Tuning a minibinder against a 4Fe-4S ferredoxin-type protein

The starting design is a 70-residue minibinder that rests its third and fourth helices against a 4Fe-4S ferredoxin-type domain-containing protein from TACK group archaea.

Target sequence: MGYKIHFFKELCDGCKVCERVCSTAHNSLVPKIKIVGELENFEAMVCVQCEKRSCVKVCDHGAIFIDEYSGSPIISQNLCTSCMKCVLACESSGLHFDSFKREIVVCDTCSQSFLCVLLCPNGALSKVILSKPTAATKSF

Starting binder sequence: GFEELVEDARRKARRNPDSEEADEAALRVLREAAELRSIEKIERSARIVLENGMSRKTAARIAQEAFRNQ

The predicted pose of the binder on its target:
Amino acid sequence: MGYKIHFFKELCDGCKVCERVCSTAHNSLVPKIKIVGELENFEAMVCVQCEKRSCVKVCDHGAIFIDEYSGSPIISQNLCTSCMKCVLACESSGLHFDSFKREIVVCDTCSQSFLCVLLCPNGALSKVILSKPTAATKSF
Amino acid sequence: GFEELVEDARRKARRNPDSEEADEAALRVLREAAELRSIEKIERSARIVLENGMSRKTAARIAQEAFRNQ
């Protein structure tokens, strides 16, 4: 059983604790969740384990598969050419390019820890069960 | 070490979660977990801050401080 992030934009004040905790925990300059916007109008750019999987469909190198447990995309960096097609195709803008590592990064749920949800000061992020009737819920 | 910081933070939060001592201990453990860049330790540390009787306002301030320079 997997979870996805839900964003309550009306509660977000743009503090970006979620970005910083994600970057820190994953030892990455580029967070897997980004908050964009200003003046109390913020959006969260994060993978939501969507059903379309446009990222998988547009990849010409077979570099992206879906992790069966989390529902998150897994990107093979050996096969990825950093062409950015998946970044542009994602409807939630949940894939990001790390120009330092030359890698595409995407939310992997922090092994179900969802640190951005846990540490959001305003409760603007929550986790919701994926609508997948046959999947069993597991705790870590 | 980290485990000693966890135990110290838990002890102080059990005694008085609203004390300055509990706040400082919570900040120390969360900051150390952030320096170690460990998902598991950050989660454990965050739960001490968020679940051991501290107000949400205090927990938010500690989280913002711990990750200010990360």

On binder helix 3, I39, I42 and A46 cover a hydrophobic patch formed by target A25, C110, L115, L118 and L119. On helix 4, F67 lies against target R20, V21, T24 and L119, while binder R56 hydrogen bonds to the backbone of a target loop. All structures here are computational predictions, and each mutation's effect is calculated at the binding interface rather than measured.

The first mutant is A60->G, and predicted affinity increases. In helix 4, alanine rests on target P121, whereas glycine hardly reaches it, and binder A63 now meets target L119. Removing the methyl group may let the helix settle closer. This mutant becomes the running best.

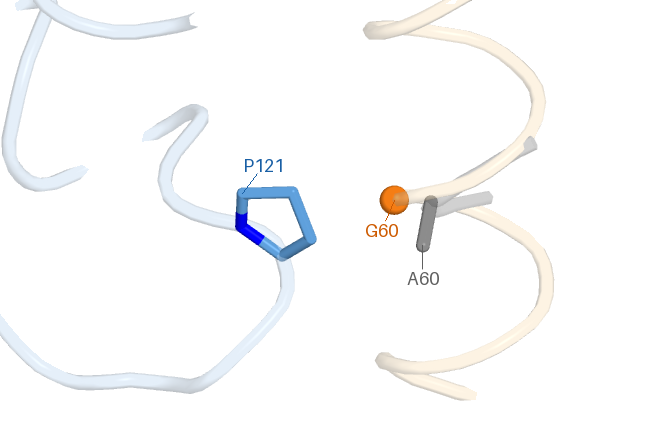
A60->G beside target P121, with the old side chain in gray, the new one in orange and the target in blue. Here and below, any dashes link polar atoms that lie close in one sampled model; the text counts only contacts that most of the models share.

With I42->F, predicted affinity falls steeply. Phenylalanine keeps isoleucine's contacts with target A25 and L115 and adds V21 and T24, but binder R47 and L50 both leave target L118. The ring may wedge helix 3 out of position.

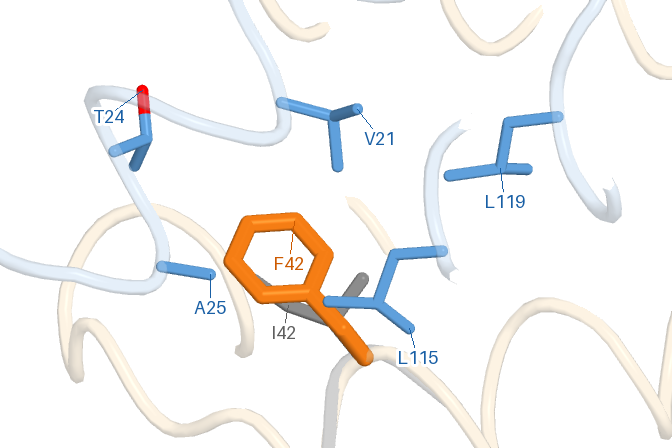
I42->F with target V21, T24, A25, L115 and L119.

I39->Q is expected to reduce affinity greatly. Isoleucine covers target A25, C110 and L115, while glutamine retains only C110. A polar amide is probably a poor substitute for branched hydrocarbon on this greasy patch.

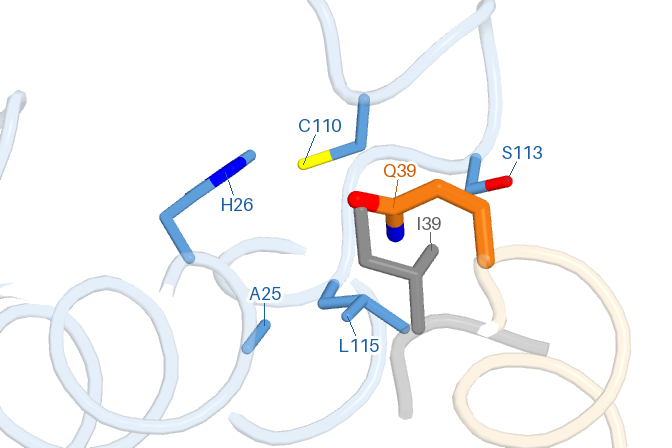
I39->Q with target A25, H26, C110, S113 and L115.

E43->H, in helix 3, raises predicted affinity. Both side chains lie against target S113 and L115, but histidine gives up glutamate's hydrogen bond to S113. A largely neutral ring may suit the edge of the hydrophobic patch better than a charge, although contacts also shift elsewhere, with binder R37 reaching target T24. H43 joins G60 in the running best.

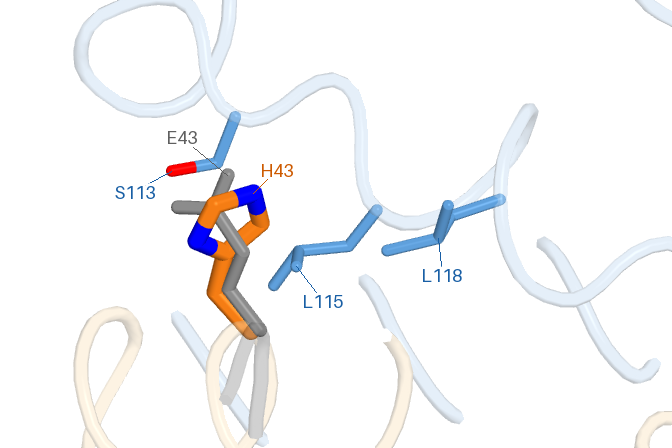
E43->H with target S113, L115 and L118.

For K57->R, in helix 4, predicted affinity decreases. Lysine only grazes target P121 and N122, and arginine finds no stable partner. The cost may be indirect, since binder R37 leaves target T24 and binder R56 loses its hydrogen bond to target V117.

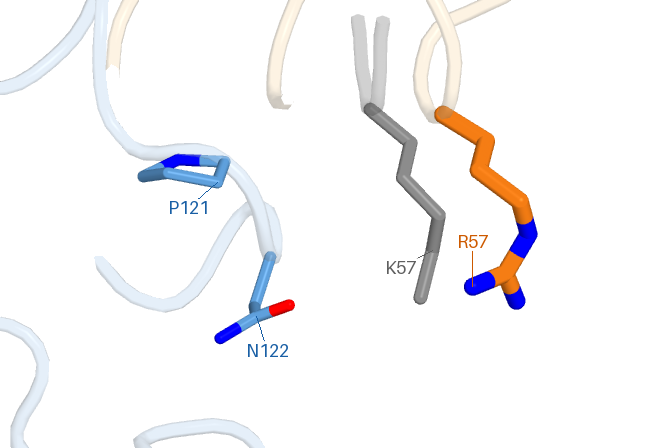
K57->R with target P121 and N122.

Shortening an amide side chain in helix 4 with Q64->N lowers predicted affinity. Asparagine keeps the contact with target V17 and adds a hydrogen bond to target R20, while binder R37 loses target T24. The contacts offer no clear cause, but they show that an added hydrogen bond need not improve a design.

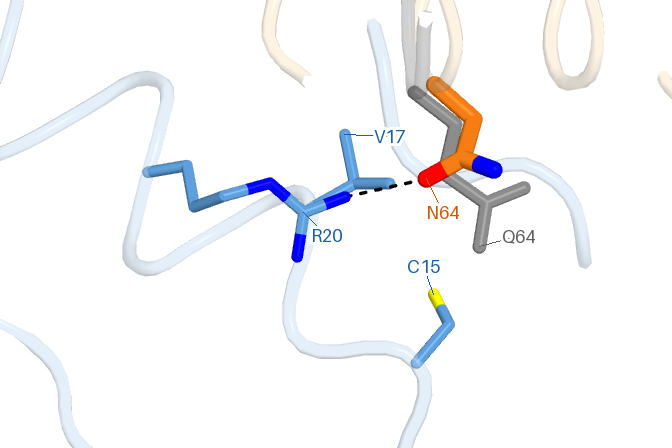
Q64->N with target C15, V17 and R20.

R68->Y, near the binder's C terminus, is expected to reduce affinity. Neither side chain does more than brush target R20, so local contacts do not explain the result. Elsewhere, binder R37 again parts from target T24.

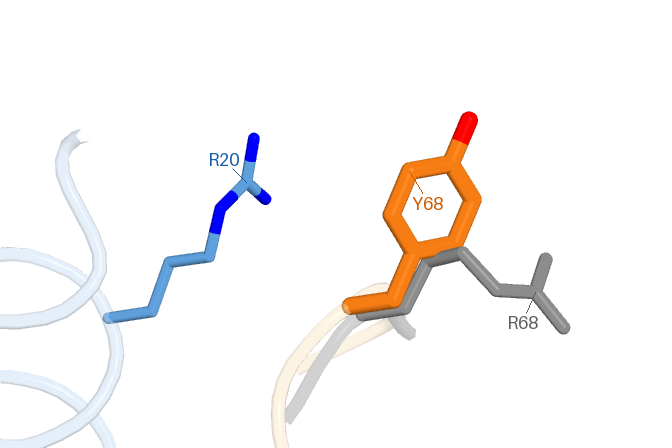
R68->Y with target R20.

The helix 3 mutation R47->M brings a decrease in predicted affinity. Methionine leans on target L118 just as arginine does, and binder R56 trades a hydrogen bond to target V117 for one to C120. The reason for the decline is unclear from these contacts.

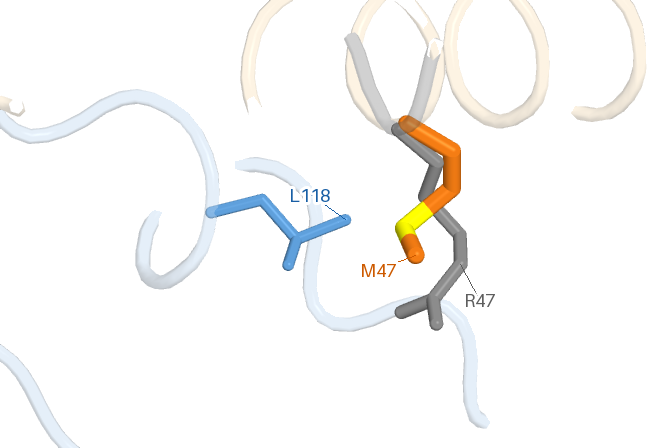
R47->M with target L118.

With A46->V, predicted affinity drops sharply. Both residues face target L118 and L119, so the difference probably lies in fit. Valine is bulkier and less suited to a helix than alanine, and it may crowd a spot where the two proteins approach closely.

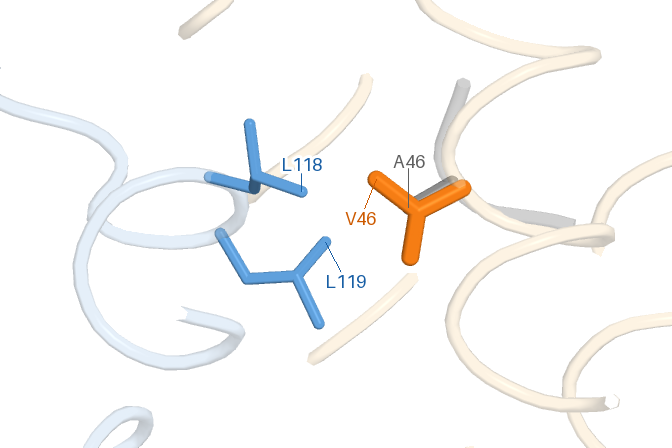
A46->V with target L118 and L119.

F67->H causes a large fall in predicted affinity. In the running best, phenylalanine nestles against target R20, V21 and T24, but this mutant cannot be placed reliably on the target. The smaller, more polar ring may be unable to anchor the end of helix 4.

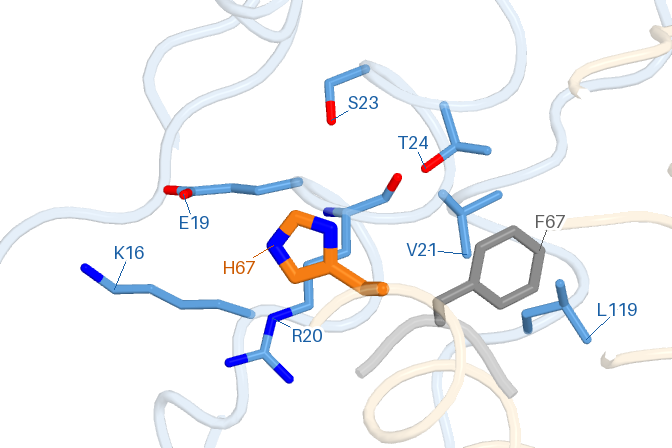
F67->H laid onto the earlier design's pose, with target residues including R20, V21, T24 and L119.

R56->K lowers predicted affinity. In the running best, arginine hydrogen bonds to the backbone of target V117 and L118 and rests on P121, while lysine only skims L118, C120, P121 and G123. Both residues are positively charged, so charge alone seems insufficient without those bonds.

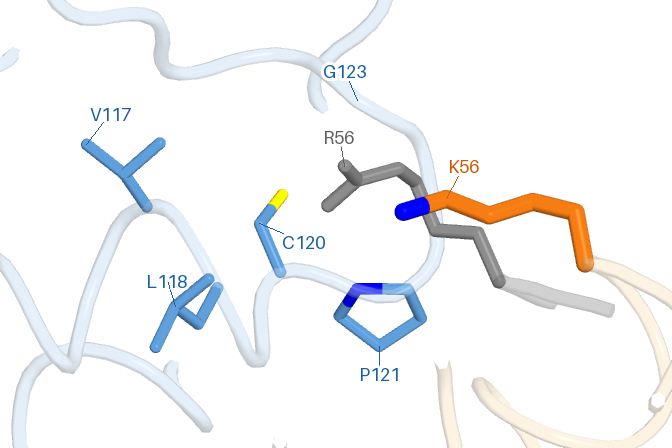
R56->K with target V117, L118, C120, P121 and G123.

Reversing a charge with R37->E is expected to reduce affinity substantially. Arginine reaches from a binder loop to target T24 and N27, whereas the mutant's binding arrangement is uncertain. Arginine's length, its positive charge or both could matter, and this mutation cannot separate them.

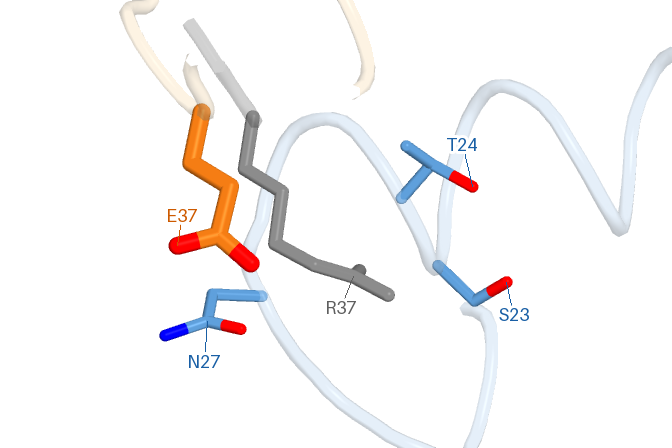
R37->E superimposed on the earlier design's pose, with target S23, T24 and N27.

For F67->Y, predicted affinity falls far below that of the running best. Tyrosine adds only a hydroxyl to the ring that meets target R20, V21 and T24, yet no dependable model of the complex emerges. Together with the histidine result, this suggests a site that tolerates polar groups poorly.

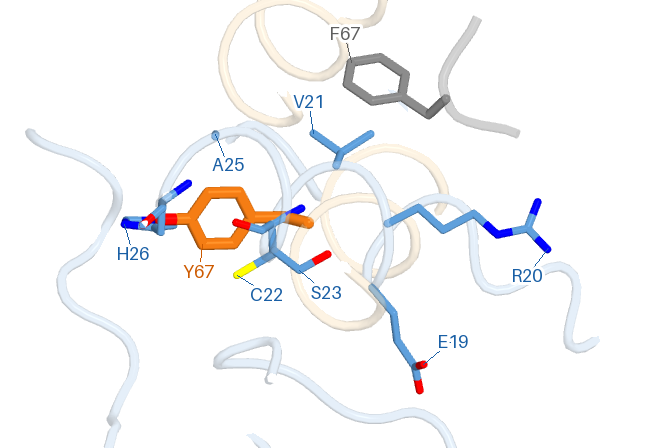
F67->Y laid onto the earlier design's pose, with target residues including R20, V21 and A25.

R56->Q is expected to enhance affinity. Where arginine hydrogen bonds to the backbone of target V117 and L118, glutamine bonds to the backbone of V117 and C120, and it lies against L118 instead of P121. Read alongside the lysine mutant, this suggests that backbone hydrogen bonds matter more here than charge, and that a shorter, neutral amide supplies them with a better fit. Q56 is carried forward with H43 and G60.

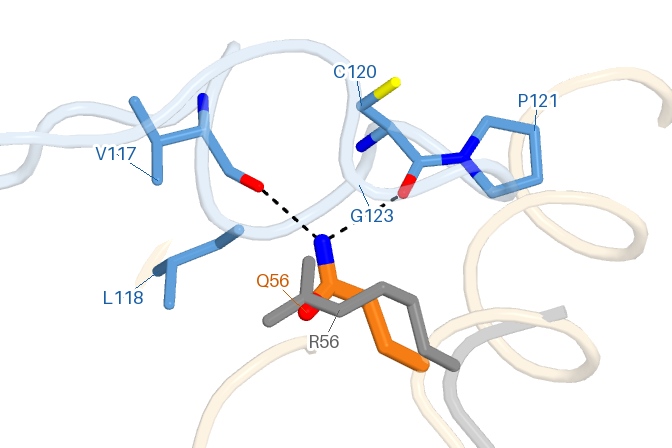
R56->Q with target V117, L118, C120, P121 and G123.

With F67->D, predicted affinity decreases greatly. The ring that covers target R20, V21 and T24 gives way to a short carboxylate, and the binder's position on the target becomes doubtful. Aspartate could in principle pair with target R20, but all three substitutions here point to a need for a broad nonpolar surface.

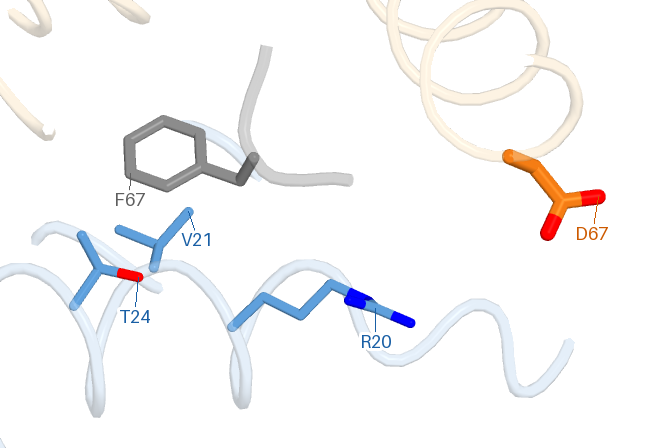
F67->D superimposed on the earlier design's pose, with target R20, V21 and T24.

K57->Y leaves predicted affinity essentially unchanged. Tyrosine settles against target P121, which lysine scarcely reaches, but binder Q56 no longer lies against target L118. The gain and the loss may offset each other, and the running best keeps K57.

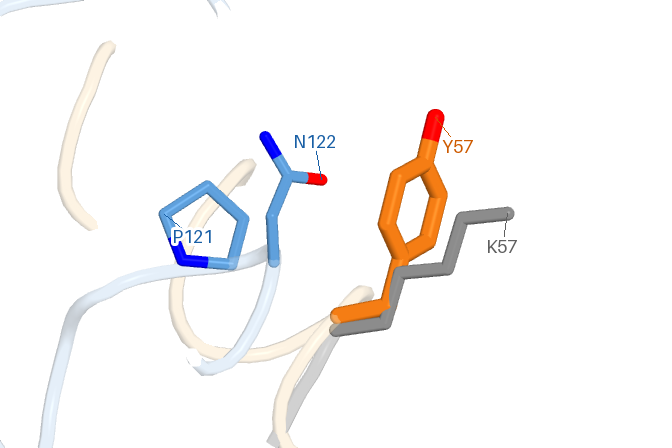
K57->Y with target P121 and N122.

The best design overall is E43->H + R56->Q + A60->G. Its predicted affinity is far higher than that of the starting design, and its interface is modelled with confidence.

Final binder sequence: GFEELVEDARRKARRNPDSEEADEAALRVLREAAELRSIEKIHRSARIVLENGMSQKTAGRIAQEAFRNQ

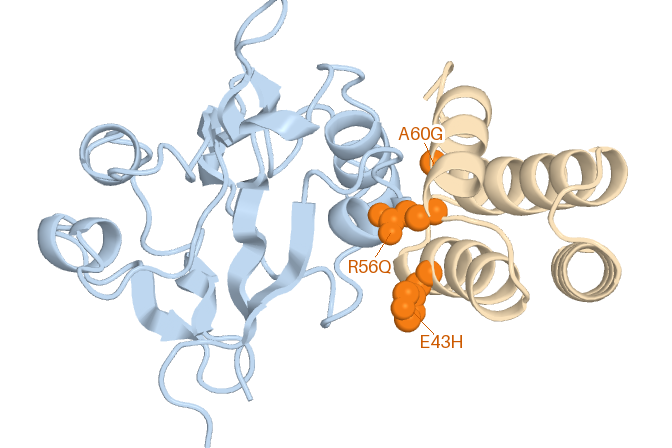
The whole final complex, with the target in pale blue, the binder in pale orange and the side chains that differ from the start as orange spheres.

Against this target, the predictions favor a binder whose hydrophobic residues are closely matched in size to the surface they cover. On helix 3, that means isoleucine at 39 and 42 over target A25, C110 and L115, and a small alanine at 46 against target L119. On helix 4, it means phenylalanine at 67 against target R20, V21 and T24, and glycine rather than alanine at 60, near target P121.

Around that core, they favor histidine at binder position 43 beside target S113 and L115, glutamine at 56 to hydrogen bond with the backbone of target V117 and C120, and arginine at 37 reaching target T24 and N27. Binder R47, Q64 and R68 each fare better than the one replacement tried, while position 57 accepts tyrosine about as well as lysine, and arginine less well. The changes most worth avoiding, by these predictions, are extra bulk at 42 or 46, polar side chains at 39 or 67, and a negative charge at 37.